User: A tryptophan sits on one of the helices that form this site on a DUF3240 domain-containing protein from a Gammaproteobacteria bacterium. The binder is a nanobody.

Target sequence: MNDTEALVTLNVPPDLEEQIVDWLLAREDGTGFTSFPVYGHSTSHAGLSPTEQVTGRQRRQQFQIQIRADNVNAFIDNVRQSFGAAGIHYWVLPLTLGGHLAAPT

Starting nanobody: DVQLQESGGGLVQAGGSLRLSCAASGSIDDLLIVGWWRQAPGKEREFVARIFKSRSTILADSVKGRFTISIDSAENTLALQMNRLKPEDTAVYYCFATRRRQYWGQGTQVTVSS

Modelled complex:
């Protein structure tokens, strides 16, 4: 049937990195993910350390989670219930194709 | 598989205090996140406070300095101490928890009269 996938990106304050990792690892569906540090550039000083306010950039942790497209809304709702109002930004990209490269059959 | 039960709601005058409790059916120390959301009539649920397994806490800006969230491991309960209550704090308060999925209590009414 429809196996369309999407890439969910969570842009997360660094203080929440461990909690996001623990949460993603504990999920029932065994969803895999990758993460990497980034710098956010914002006109708002909310959540910036004194050093970040001087440099004009904020260290963030970005997570990428590949999910079936029909599960994206539920996944976002679950993130909102657990981490809402915590300064997390998200966006979702459709995937043309994705998968694991298994041995040829 | 986690059951949550709130208690401690009621009617209180503005400026007063109230303490909500939430009992969990499993060990509260094994939960990744526990906390409180609230819903006033005609509004969507609003985040109030959460505490992580690490015991770091996050409170909504609207309640910082007035509310305190804590866990009593010996009693296996989550608590919300609400001080200097305002009429705007009137809502049904829901306990929530996260482990493999999210779990919700039935809610307890808090009414703050002016």
């Amino acid at each position: 049937m429809n196996d369309t996938e999407a890439l969910v990106t969570l842009n997360v304050p660094p203080d929440l990195e461990e909690q996001i990792v623990d949460w993603l690892l504990a999920r029932e569906d065994g969803t895999g993910f990758t993460s990497f540090p980034v710098y956010g550039h914002s006109t708002s000083h909310a959540g910036l350390s004194p050093t970040e306010q001087v440099t004009g950039r904020q260290r963030r942790q970005q997570f990428q989670i590949q999910i079936r497209a029909d599960n994206v809304n539920a996944f976002i709702d679950n993130v909102r219930q657990s981490f809402g109002a915590a300064g997390i930004h998200y966006w979702v990209l459709p995937l043309t194709l994705g998968g694991h490269l298994a041995a040829p059959t | 598989d986690v059951q949550l039960q709130e208690s401690g709601g009621g009617l209180v005058q503005a400026g007063g205090s109230l303490r909500l409790s939430c009992a969990a059916s499993g060990s509260i120390d094994d939960l990744l996140i526990v906390g409180w959301w609230r819903q006033a009539p005609g509004k969507e649920r609003e985040f109030v406070a959460r505490i992580f397994k690490s015991r770091s806490t996050i409170l909504a800006d609207s309640v910082k300095g007035r509310f305190t969230i804590s866990i009593d491991s010996a009693e296996n309960t989550l608590a919300l101490q609400m001080n200097r209550l305002k009429p705007e704090d009137t809502a049904v308060y829901y306990c929530f928890a996260t482990r493999r999925r999210q779990y919700w209590g039935q809610g307890t009414q808090v009414t703050v009269s002016s």

How do they meet?

Reply: Every structure and binding effect here comes from computational prediction, not from experiment. Numbering runs sequentially along each chain, without an antibody scheme.

Binder I33, W37, F47, R50, T98, Q102 and W104 gather around target Q81 to A85, where a helix ends in a loop. Binder F52, S54 and I58 cover target L16 and Q19, while binder R100 rests against target E28. This design is the first reference.

User: Would R to M at position 50, with T to Q at position 98, hurt the binder's grip?

Reply: Yes, predicted binding weakens sharply. In the reference, R50 in CDR2 hydrogen-bonds to the backbone of target S82 and G84 and lies against F83, while T98 in CDR3 bonds to target S82. The new design has no reliable placement. Methionine cannot replace arginine's hydrogen bonds, but either substitution could be responsible.

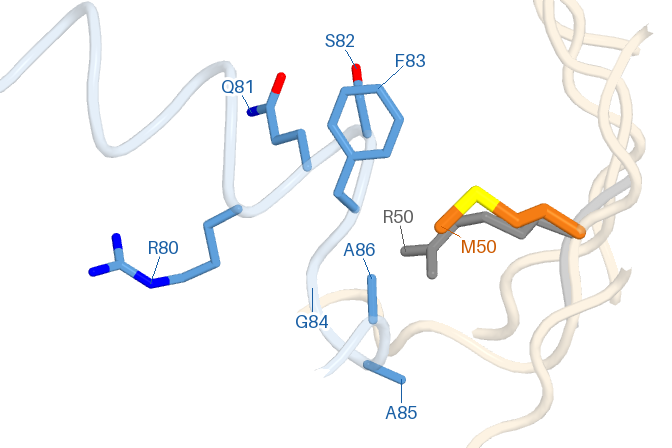
R to M at position 50 near target S82, F83 and G84, with the old side chain gray, the new one orange and target residues blue. Here and below, any dashes link polar atoms that lie close in one sampled model; the description keeps to bonds found in a majority of the models.

User: Does L to N at position 32 raise, lower or preserve binding?

Reply: It lowers predicted binding greatly. L32 in CDR1 only grazes target D22, W23 and A26, yet with asparagine the binder cannot be placed confidently. Such light contacts do not explain so large a loss.

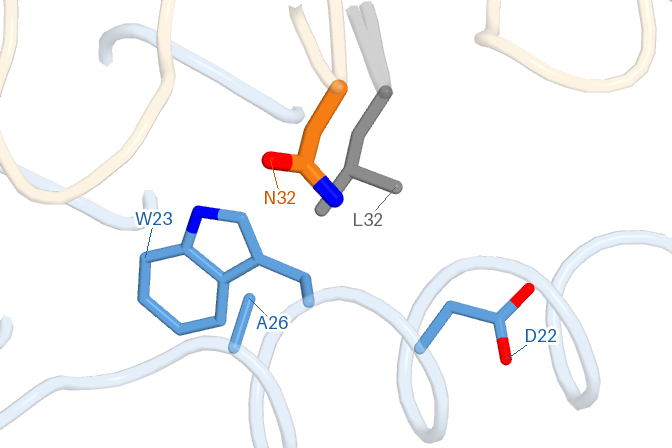
L to N at position 32, beside target D22, W23 and A26.

User: Up, down or flat: how does T to S at position 98 affect binding?

Reply: Up, in the prediction. Serine keeps the hydrogen bond to target S82 and adds one to the tryptophan, W23. Binder F96 also settles against target Q81 and S82. Removing threonine's methyl group may let CDR3 sit closer. This design becomes the reference.

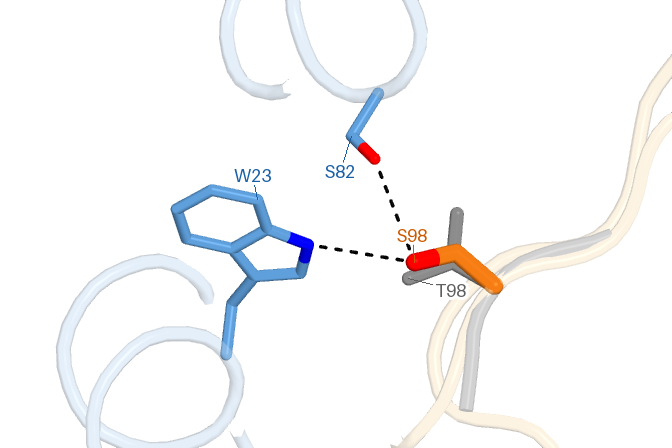
T to S at position 98, with target W23 and S82.

User: Would I to F at position 33, with R to I at position 100, weaken the grip?

Reply: Yes, the expected loss is large. I33 in CDR1 fits against target S82 and F83, and R100 in CDR3 against target E28. With both replaced, no dependable arrangement emerges. The ring may crowd the helix end, or the lost positive charge may matter; this design cannot separate them.

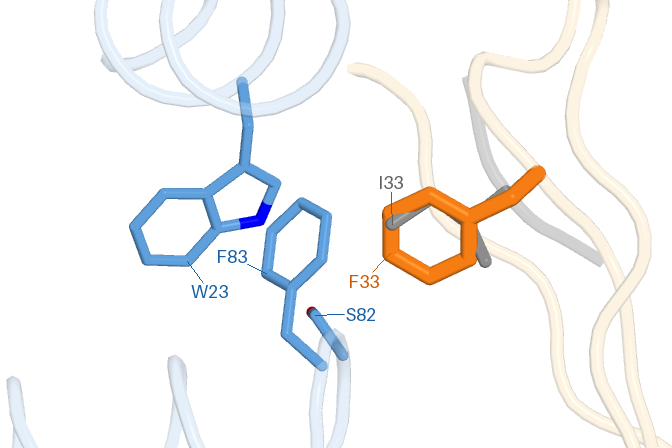
I to F at position 33, near target W23, S82 and F83.

User: Does F to L at position 96, with R to G at position 100, raise, lower or preserve binding?

Reply: It lowers modelled binding. In CDR3, leucine keeps F96's contact with target Q81 but loses S82. Glycine trades arginine's packing against target E28 for a backbone hydrogen bond to R27. Binder L32 gains contact with target W23, and binder R50 with target Q81 and S82, apparently without making up the loss.

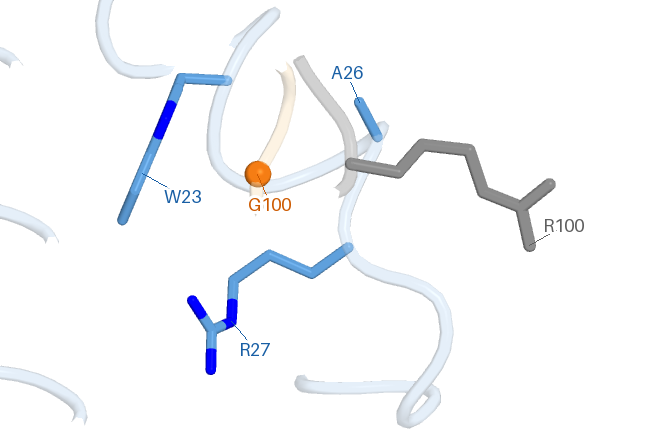
R to G at position 100 near target W23, A26 and R27, with the old binder laid onto the new pose.

User: Up, down or flat for S to D at position 54?

Reply: Flat, as computed. Both side chains hydrogen-bond from CDR2 to target Q19, suggesting that either small polar group serves. The reference keeps serine.

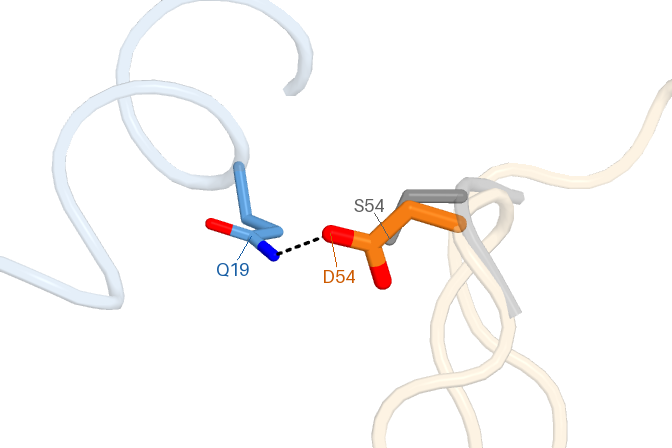
S to D at position 54, beside target Q19.

User: Would R to H at position 101 hurt the grip?

Reply: No, binding is predicted to hold about steady. Neither residue makes a lasting target contact from this CDR3 position, which probably explains the indifference. Arginine stays.

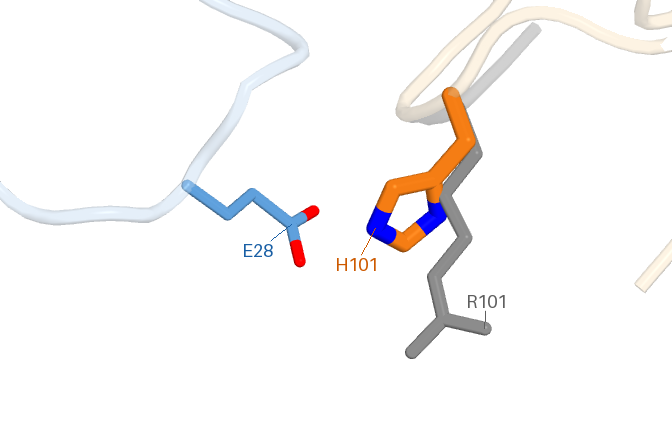
R to H at position 101, with target E28.

User: Does R to K at position 50 raise, lower or preserve binding?

Reply: It lowers predicted binding severely, leaving no trustworthy pose. Lysine keeps the positive charge, so charge alone seems insufficient. Arginine's flat, branched tip probably matters because it can bridge the backbone of target S82 and G84 while the side chain lies against F83.

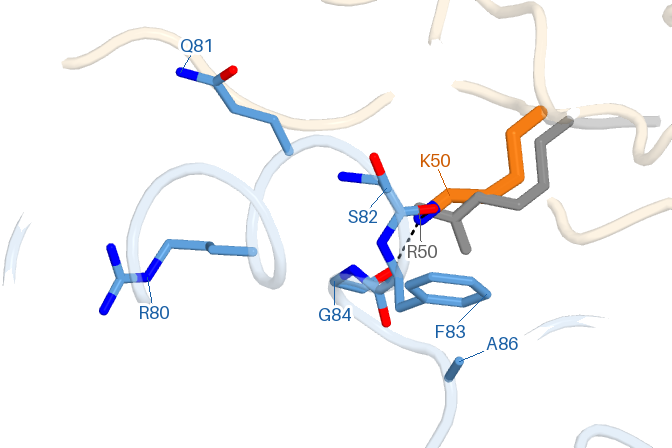
R to K at position 50, near target S82, F83 and G84.

User: Up, down or flat for F to L at position 96 alone?

Reply: Down, by prediction. Leucine again touches target Q81 but misses S82, so the broader aromatic ring appears to cover this helix better. This substitution is costly even with binder R100 intact.

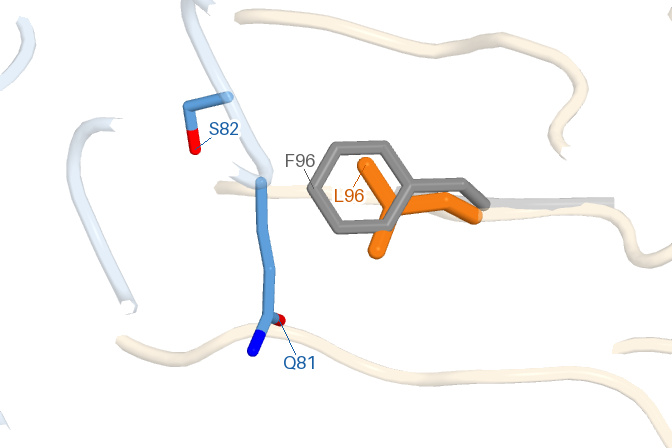
F to L at position 96, with target Q81 and S82.

User: Would I to H at position 58, with R to G at position 99, hurt the grip?

Reply: No, it is predicted to improve it. Histidine in CDR2 rests against target L16 as isoleucine does, and glycine in CDR3 skims target A26 as arginine does. These contacts do not explain the gain, and neither substitution can take sole credit. Both enter the reference, joining S98.

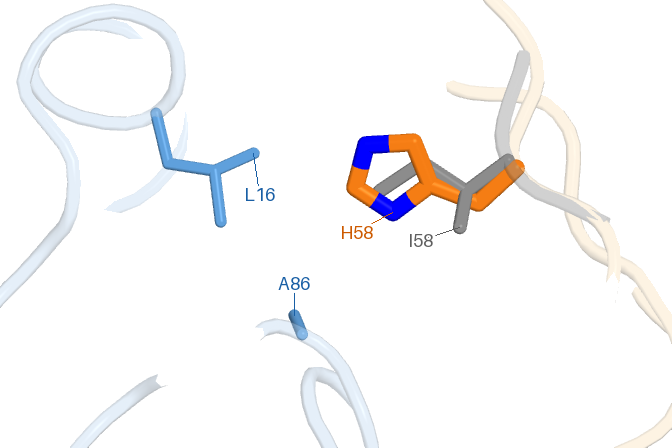
I to H at position 58, near target L16 and A86.

User: Does F to L at position 52 raise, lower or preserve binding?

Reply: It lowers computed binding. From CDR2, phenylalanine spans target L16, Q19 and F83, touching both helices. Leucine retains only Q19, so the likely cost is losing the hydrophobic partners.

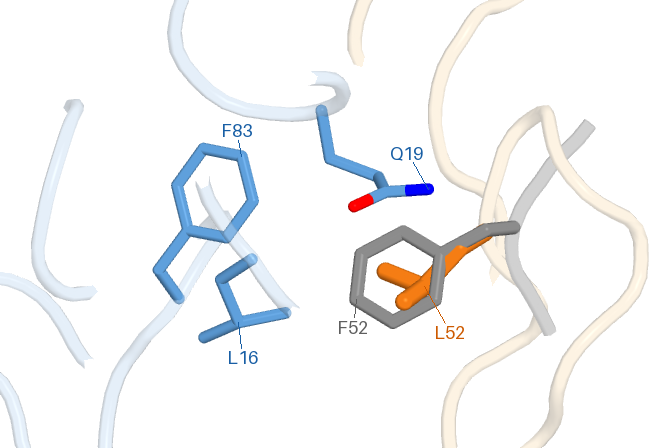
F to L at position 52, with target L16, Q19 and F83.

User: Up, down or flat for S to I at position 54?

Reply: Down, as modelled. In the current reference, serine only brushes target Q19, whereas isoleucine presses against E18 and Q19. The added contact puts a greasy group against charged and polar side chains, which may suit them less than serine or aspartate does.

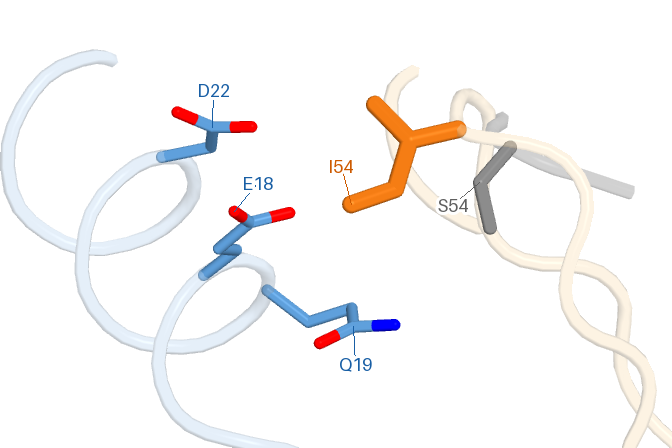
S to I at position 54, near target E18, Q19 and D22.

User: Would R to Y at position 50 hurt the grip?

Reply: Yes, predicted binding falls steeply, and no convincing complex forms. Tyrosine offers a flat surface and a hydroxyl, but presumably cannot reproduce arginine's bonds to the backbone of target S82 and G84. The lysine and methionine designs fit the same reading.

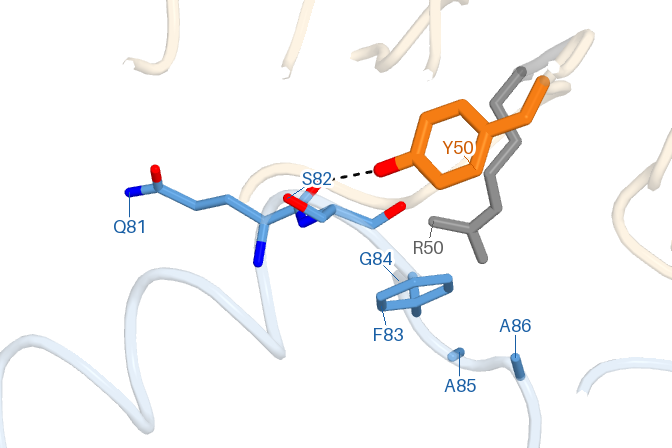
R to Y at position 50, beside target S82, F83 and G84.

User: Does Q to N at position 102 raise, lower or preserve binding?

Reply: It raises predicted binding. In CDR3, glutamine hydrogen-bonds to target W23, Q81, S82 and the backbone of N78, and also leans on N78. Asparagine gives up W23, keeps the rest, and adds bonds to target R27 and the N78 side chain.

Binder S98 and the backbone of G99 now bond to target R27 too. The shorter amide seems to let a polar network close around that arginine. This design becomes the reference.

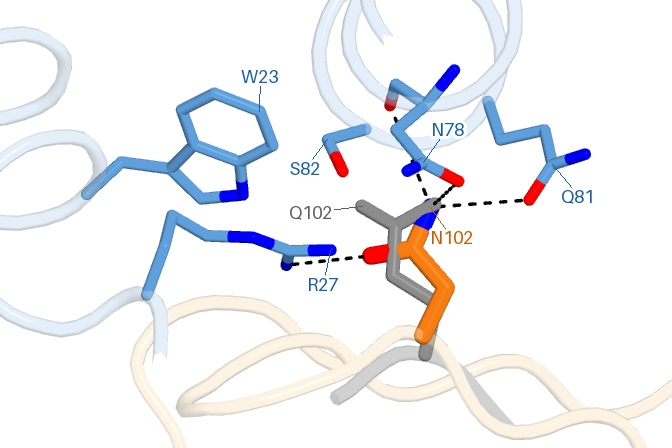
Q to N at position 102, among target W23, R27, N78, Q81 and S82.

User: Up, down or flat for S to N at position 56, with N to I at position 102?

Reply: Down, in the prediction. Position 56 in CDR2 hardly meets target Q19 either way. Isoleucine sits against target N78 and Q81, but its side chain cannot hydrogen-bond. Binder S98 and G99 also lose their bonds to target R27, and binder R100 loses its backbone bond to target E28. That points toward position 102, although the substitutions are not tested separately.

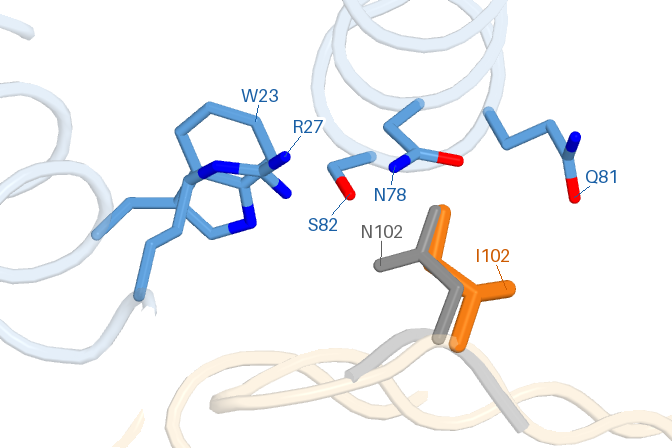
N to I at position 102, near target R27, N78, Q81 and S82.

User: Would I to S at position 33 hurt the grip?

Reply: Yes, weaker binding is expected. Isoleucine nestles against target S82 and F83, while serine scarcely reaches S82. The small polar side chain probably leaves a hydrophobic gap.

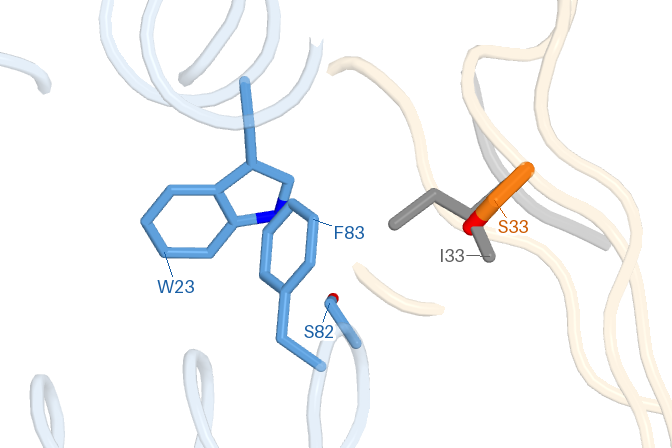
I to S at position 33, with target W23, S82 and F83.

User: Does S to R at position 56 raise, lower or preserve binding?

Reply: It roughly preserves predicted binding. A glancing contact with target Q19 gives way to a salt bridge with D15. Charge pairs at an interface's edge often gain little because water competes for them, which may apply here. Serine stays.

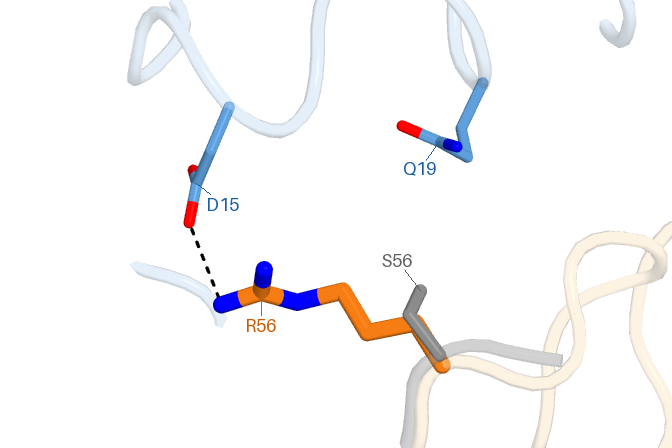
S to R at position 56, near target D15 and Q19.

User: Which design is best overall?

Reply: The best carries I to H at position 58, T to S at position 98, R to G at position 99 and Q to N at position 102. It is predicted to bind far better than the start, with a confidently modelled interface.

Final sequence: DVQLQESGGGLVQAGGSLRLSCAASGSIDDLLIVGWWRQAPGKEREFVARIFKSRSTHLADSVKGRFTISIDSAENTLALQMNRLKPEDTAVYYCFASGRRNYWGQGTQVTVSS

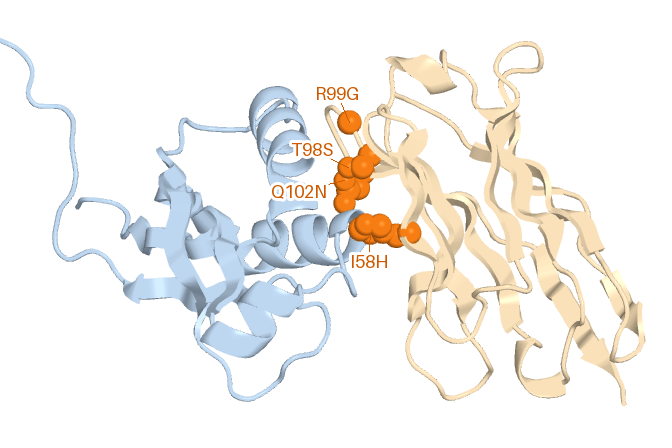
The whole final complex, with the target pale blue, the binder pale orange and side chains that differ from the start as orange spheres.

User: What does this target want from a binder?

Reply: The predictions favor arginine at binder position 50, holding the backbone where the target helix ends. Around it they favor hydrophobic cover: binder I33 and F52 against target F83, and binder F96 over target Q81 and S82. Binder L32 finishes against target D22 and W23, and binder H58 against target L16. Framework W37 and W104 hold target Q81, and framework F47 meets target A85, though no substitution tests them.

In CDR3, they favor compact residues that can hydrogen-bond, with S98, the G99 backbone and N102 converging on target R27. Binder R100 and R101 finish in salt bridges with target E28, whose separate value is unproven.

They argue against replacing binder R50 even with lysine, making positions 32 or 33 polar, trimming the rings at 52 or 96 to leucine, and putting a greasy side chain at 54 or, less certainly, at 102.